# A helical minibinder against GcvH from Wielerella bovis

The starting design is a 75-residue, three-helix minibinder that lays its second and third helices against GcvH, a glycine cleavage system protein from Wielerella bovis. Every structure here, and every gain, loss or tie, is computed rather than measured.

Target: MMSQIPENLAYTAEHQWLRTETNGIATIGITDYAQETLGDIIFVELPKIGDFLSAQQHAATVESVKSASDVYCPVAGEVVAINTALLDAPELANSQAYDTGWFFQIRPSADADFAALLTAEQYAKEIDE

Starting design: SEEESEERSVERVVEVLRKYLGAGDPDRAVREFRRIFREFIRNNPDMEDKDLAKFLRRLARFFIRRLRQYLARQQ

The two are predicted to dock like this:
Amino acid sequence: MMSQIPENLAYTAEHQWLRTETNGIATIGITDYAQETLGDIIFVELPKIGDFLSAQQHAATVESVKSASDVYCPVAGEVVAINTALLDAPELANSQAYDTGWFFQIRPSADADFAALLTAEQYAKEIDE
Amino acid sequence: SEEESEERSVERVVEVLRKYLGAGDPDRAVREFRRIFREFIRNNPDMEDKDLAKFLRRLARFFIRRLRQYLARQQ
Repeated sequence: MMSQIPENLAYTAEHQWLRTETNGIATIGITDYAQETLGDIIFVELPKIGDFLSAQQHAATVESVKSASDVYCPVAGEVVAINTALLDAPELANSQAYDTGWFFQIRPSADADFAALLTAEQYAKEIDE
Repeated sequence: SEEESEERSVERVVEVLRKYLGAGDPDRAVREFRRIFREFIRNNPDMEDKDLAKFLRRLARFFIRRLRQYLARQQ
């Protein structure tokens, strides 16, 4: 099955996706490619609401049967929400990576650099190696 | 057996929660839970990943519920 890469998201080379919501909040999760590579996800650690994160700062950890992976914040911002459903059902990151399997939300800083993020096309080339 | 290994892991998680939440050290409780989680995988090399994930997710849910109850009481 081919990895899905929705056109309406921004991406990082470290396999995070970012969706900017209509209210300006950014929602962050891991890509379909990342969850496929990790296998069955068992446990996640999420950031604390109120944390101020820089671009590329470690924000979360994912533990699978096979390995652990770090999740980085794509742009600078303050954590305003975490997905508590993911704490109870980490398999949502496997089955619903771009929907109910989101990890956390930030309020981006005024100087957040969205232009540094990859488009879906650029990300597809990144994982095609 | 797998059943005995599963029972031992549950007992160890209960002990971790009692010991480290009782001591007010939730970060250590998480670290010790992760150790139990990896030991279970190592001790059951013949279990398929699907079966490992099924049990370990249940164990993690139990741990997380107890940890969140503890944290809620600290408010």

The binder's Val30, Phe33, Phe37, Leu56, Ala60 and Ile64 cover a hydrophobic strand segment, target Ile42 and Phe43. Binder Ile41, Asp49 and Leu52 meet target Val65 in a nearby loop. Around these patches, the binder's Arg34, Arg38, Arg57 and Arg68 pair with acidic target side chains.

## Asn43Asp

Of the starting design and the Asn43Asp variant, the better predicted binder is the starting design, by a wide margin. Binder position 43, in helix 2, makes no steady target contact with either side chain. The contacts do not explain the loss, though extra negative charge may be unwelcome near an acidic target.

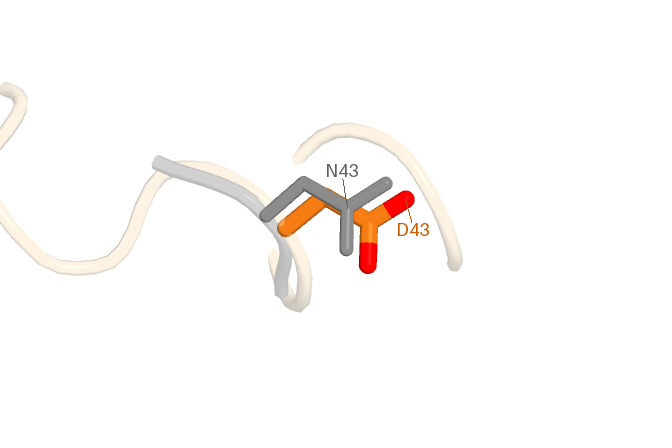
Asn43Asp, with the old side chain gray and the new one orange; target residues, blue in these close-ups, are too distant to be drawn. In every panel, a dashed line is a polar contact in that particular model; the text follows the consensus of the predictions, so the two can differ.

## Ile41Leu

The Ile41Leu variant is predicted to bind far worse than the current lead, still the starting design. The binder's Ile41, in helix 2, rests against target Val65; with leucine, no reliable binding arrangement emerges. Since the two are isomers, side-chain shape probably matters here as well as hydrophobicity.

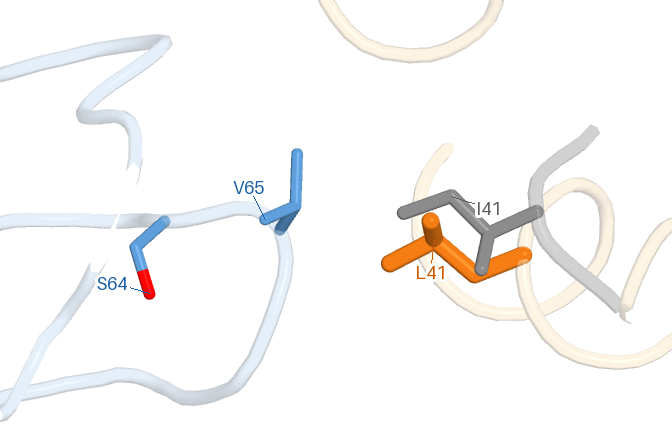
Ile41Leu with target Ser64 and Val65.

## Arg38Tyr

Arg38Tyr probably impairs binding severely. From helix 2, the arginine forms a salt bridge with target Glu63 and hydrogen bonds to the backbone of Ser64, Val65 and Ser67. The variant cannot be placed with confidence, plausibly because tyrosine offers neither the charge nor the spread of hydrogen-bond donors.

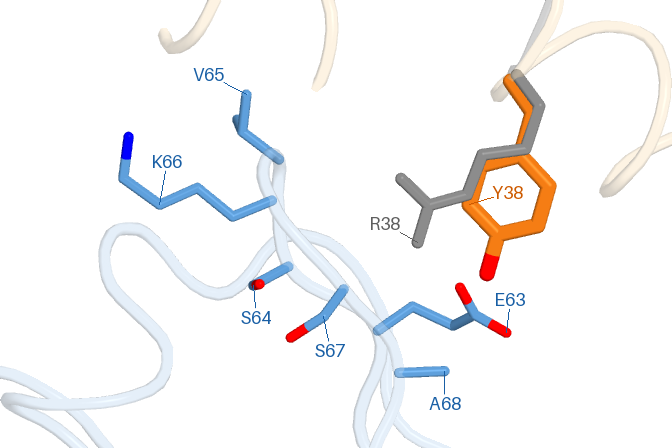
Arg38Tyr, laid onto the earlier design's pose, with target residues Glu63 through Ala68.

## Asp49Pro and Ile64Leu

Following Asp49Pro and Ile64Leu, both in helix 3, the binder is expected to bind more weakly. Position 49 gives up its contact with target Val65 and only grazes Asp40. Leu64 keeps target Phe43 and also reaches Leu87. The lost contact or proline's backbone constraints may be responsible, but the replacements cannot be judged separately.

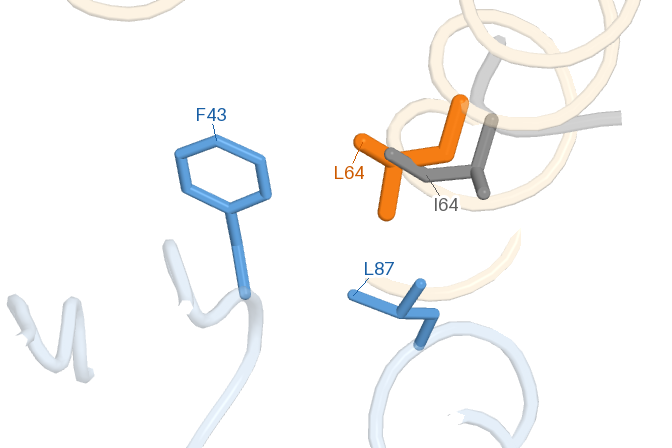
Ile64Leu with target Phe43 and Leu87.

## Arg34Lys, Arg57Phe, Arg61Val and Arg68Phe

When it comes to Arg34Lys, Arg57Phe, Arg61Val and Arg68Phe together, predicted binding gets far worse. In the current lead, Arg34 pairs with target Glu45 and Glu63, Arg57 with Asp40 and Glu91, and Arg68 with Asp88, whose backbone also accepts a hydrogen bond from Arg61. The variant has no dependable pose. Removing so much complementary charge is a likely cause, though no single replacement can be blamed.

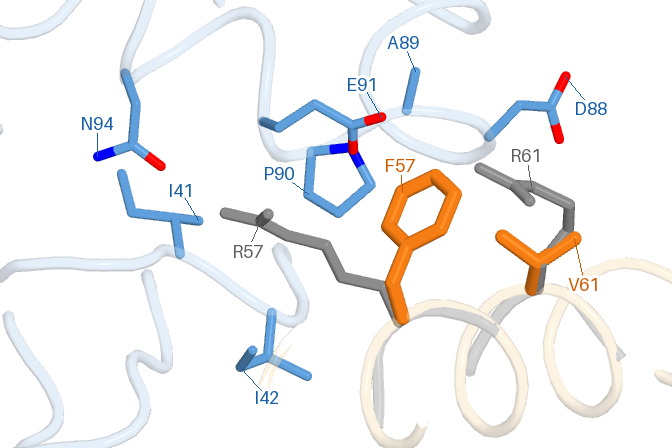
Arg57Phe and Arg61Val, laid onto the earlier design's pose, with target residues including Ile42, Asp88, Glu91 and Asn94.

## Ile64Gln

Between the current lead and the Ile64Gln variant, the better modelled binder is the variant, by far. Isoleucine simply lies against target Phe43. Glutamine keeps that contact, reaches Leu87 and hydrogen bonds to the backbone of Val44. Nearby, binder Phe63 now meets target Phe43, and binder Arg65 pairs with Asp88.

Glutamine seems to suit this spot because its methylenes can pack while its amide satisfies a backbone group on the target's strand. This variant becomes the current lead.

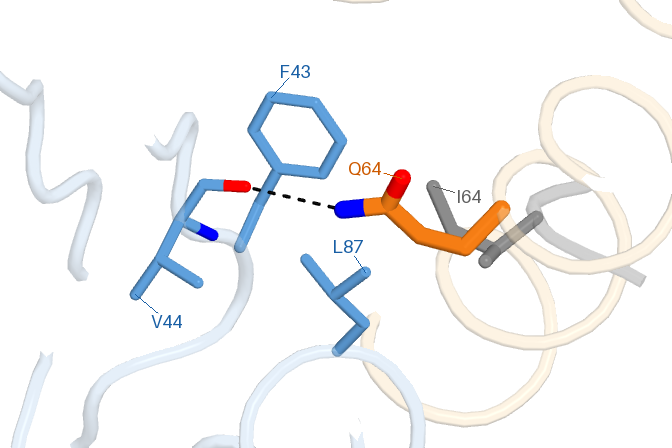
Ile64Gln with target Phe43, Val44 and Leu87.

## Glu6Met, Arg12Glu, Val16Ala and Ala60Asn

The variant combining Glu6Met, Arg12Glu, Val16Ala and Ala60Asn is a better predicted binder than the current lead. The first three lie in helix 1, with no steady target contact before or after. In helix 3, Asn60 trades alanine's contact with target Phe43 for a hydrogen bond to the Leu87 backbone.

Binder Phe37 gains contact with target Phe43, while binder Val30 and Phe63 lose it; Val30 also leaves Glu45. This mixed exchange does not reveal which replacement helps. All four are carried forward.

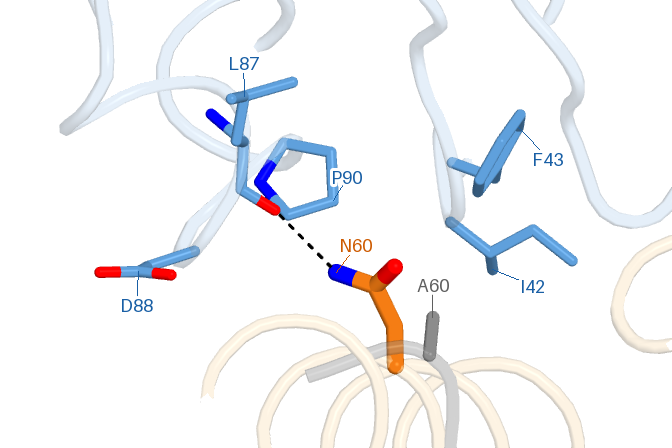
Ala60Asn with target Ile42, Phe43, Leu87, Asp88 and Pro90.

## Gln69Glu

Gln69Glu probably makes little difference to binding. Neither side chain at this helix 3 position steadily touches the target, and here added negative charge appears tolerated. The current lead keeps Gln69.

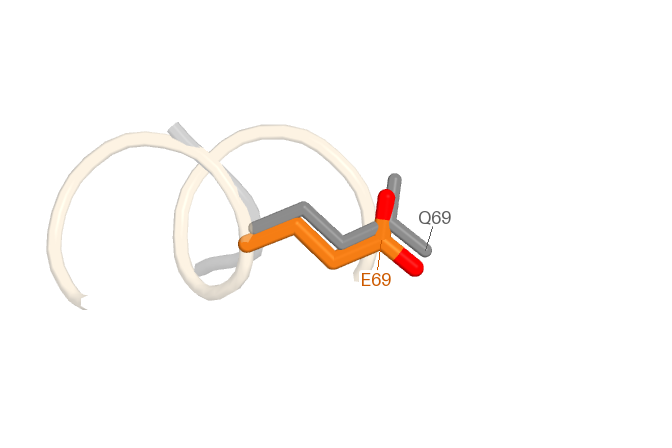
Gln69Glu, with no target residue close enough to be drawn.

## Asp27Ala and Leu56Arg

With Asp27Ala and Leu56Arg, the binder is predicted to bind much more weakly. Asp27, in helix 2, only brushes target Lys48, whereas Leu56, in helix 3, sits against target Ile42. No convincing complex is found. A charge forced into that hydrophobic contact is the likelier culprit, although neither replacement is tested alone.

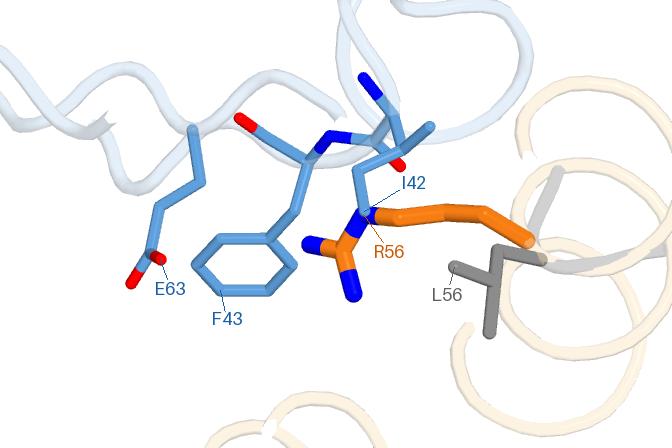
Leu56Arg, laid onto the earlier design's pose, with target Ile42, Phe43 and Glu63.

## Phe37Asn and Asn60Ala

As for Phe37Asn and Asn60Ala, predicted binding gets better. Phe37, in helix 2, lies against target Ile42, Phe43 and Glu63; asparagine keeps Ile42 and hydrogen bonds to Glu63. The restored Ala60 gives up the Leu87 hydrogen bond and returns to target Phe43. Binder Val30 regains target Phe43 and Glu45, and Arg38 now also leans on Glu63.

A small amide may suit the border between a hydrophobic patch and a carboxylate, but the credit belongs to the pair. This variant is the new current lead.

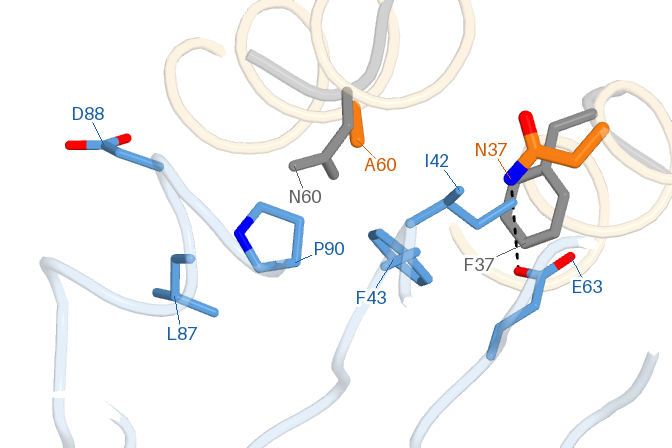
Phe37Asn and Asn60Ala with target residues including Ile42, Phe43, Glu63 and Leu87.

## Arg61Leu

Of the current lead and the Arg61Leu variant, neither is clearly the better predicted binder. By now Arg61, in helix 3, scarcely reaches target Asp88. Leucine rests against that residue, while binder Arg68 loses contact with Leu87. The charge at position 61 seems dispensable, but the current lead stands.

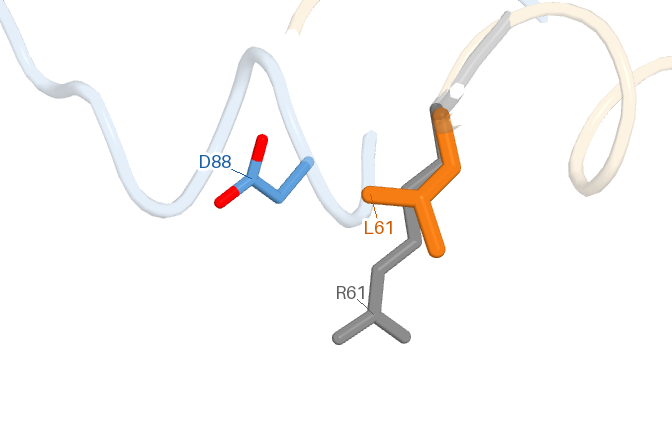
Arg61Leu with target Asp88.

## Arg57Lys and Gln64Met

The variant with Arg57Lys and Gln64Met is a far worse modelled binder than the current lead. Lys57 keeps the salt bridge to target Glu91 and contact with Ile42, and adds Pro90, but loses arginine's hydrogen bonds to Asn94 and the target's Ile41 backbone. Met64 still touches target Phe43 and Leu87 but loses the Val44 hydrogen bond.

Binder Asn37 also leaves Ile42, and Arg65 leaves Asp88. Charge and packing apparently cannot substitute for the hydrogen bonds, though each replacement's share is unknown.

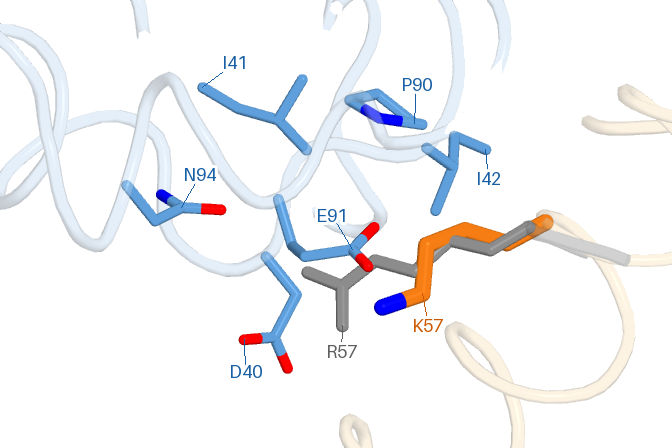
Arg57Lys with target residues including Ile41, Ile42, Pro90, Glu91 and Asn94.

## Asn37Ser and Leu56Gly

Asn37Ser with Leu56Gly probably weakens binding greatly. Both original side chains touch target Ile42, and Asn37 also bonds to Glu63. The variant finds no trustworthy placement. Shrinking both could leave Ile42 poorly covered, and glycine may also loosen helix 3.

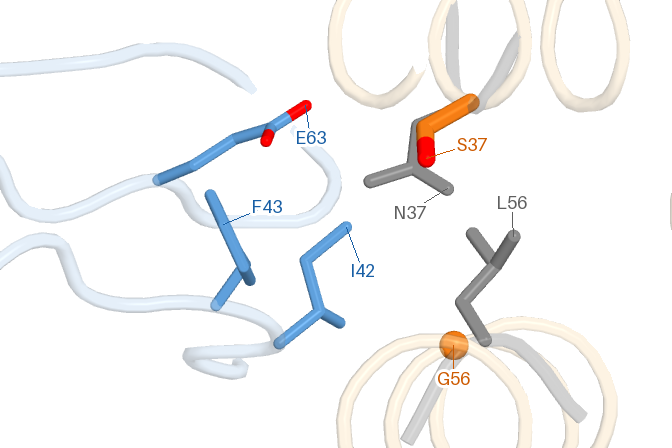
Asn37Ser and Leu56Gly, laid onto the earlier design's pose, with target Ile42, Phe43 and Glu63.

## Asn37Gln and Ile41Val

After Asn37Gln and Ile41Val, the binder is expected to bind far more weakly, and its position on the target becomes uncertain. Glutamine's extra methylene may displace the amide from target Glu63, while valine offers less surface to target Val65. Either could be responsible.

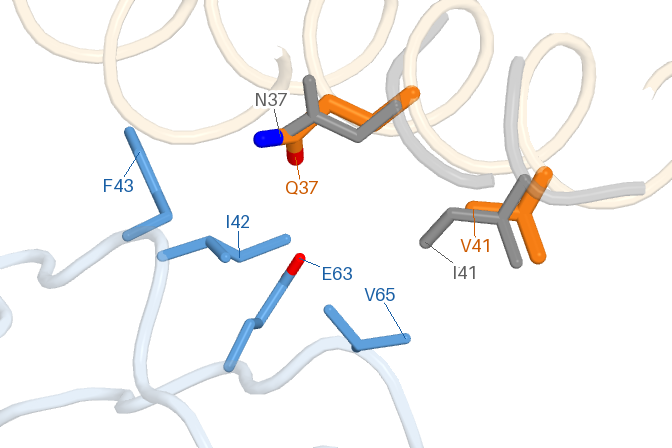
Asn37Gln and Ile41Val with target Ile42, Phe43, Glu63 and Val65.

## Asn37Gly and Arg61Leu

When it comes to Asn37Gly with Arg61Leu, computed binding gets far worse, with no reliable pose. Arg61Leu alone is roughly neutral in this same lead, which points to Asn37Gly. Glycine has no side chain to meet target Ile42 or Glu63, and it favors helices poorly.

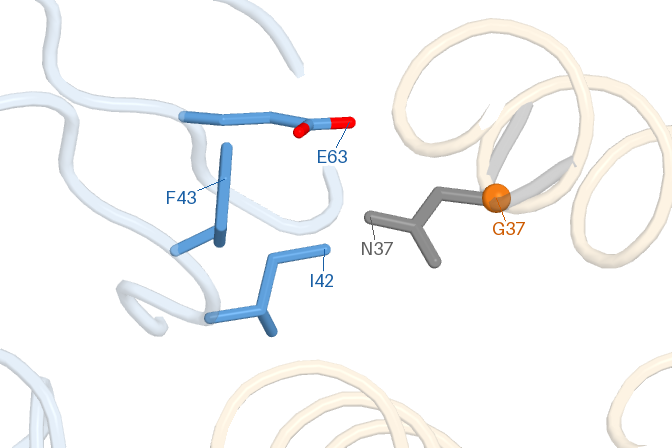
Asn37Gly, laid onto the earlier design's pose, with target Ile42, Phe43 and Glu63.

## Arg57Gly

Between the current lead and the Arg57Gly variant, the current lead is by far the better predicted binder. The arginine's links to target Ile41, Glu91 and Asn94 vanish, leaving only a faint touch on Ile42. Binder Asn37 also loses Ile42 and Glu63, suggesting that Arg57 helps seat both interface helices.

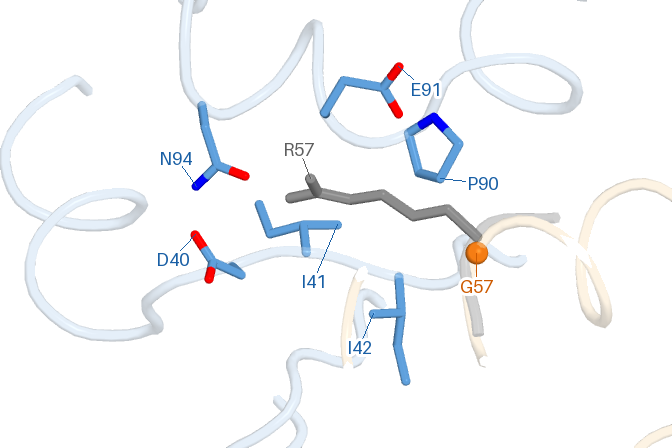
Arg57Gly with target residues including Ile41, Ile42, Glu91 and Asn94.

## The final design and what GcvH wants

The best design overall carries Glu6Met, Arg12Glu, Val16Ala, Phe37Asn and Ile64Gln. It is predicted to bind far better than the starting design, with a confidently modelled interface.

Final design: SEEESMERSVEEVVEALRKYLGAGDPDRAVREFRRINREFIRNNPDMEDKDLAKFLRRLARFFQRRLRQYLARQQ

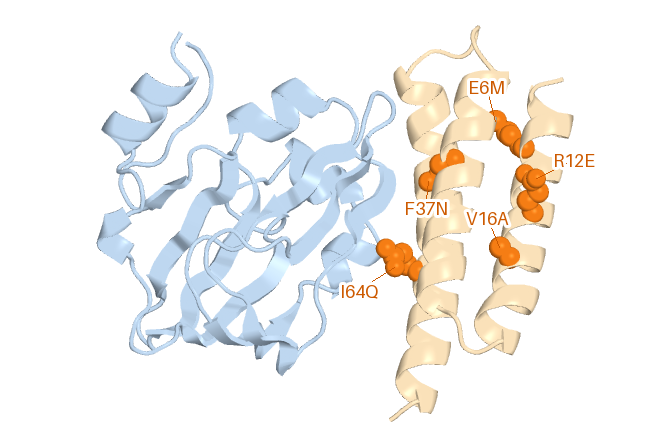
The whole final complex, target pale blue and binder pale orange, with side chains that differ from the start as orange spheres.

The predictions favor a hydrophobic center: binder Val30, Phe33, Ala60 and Phe63 around target Phe43, Leu56 on target Ile42, and Ile41 and Leu52 on target Val65. At its edges they favor amides that both pack and hydrogen bond, namely Gln64 toward the target's Val44 backbone and, less cleanly isolated, Asn37 toward Glu63.

They also favor arginine at binder positions 38 and 57, where it combines a salt bridge with backbone hydrogen bonds. Binder Arg34, Arg65 and Arg68 complete the match to the acidic surface, though none is tested alone. Positions 61 and 69 tolerate the replacements tried.

The models argue against reshaping binder Ile41, putting aspartate at binder position 43, stripping away the interface arginines, or using glycine at 37 or 57. On evidence from paired replacements only, they also discourage charge or glycine at position 56.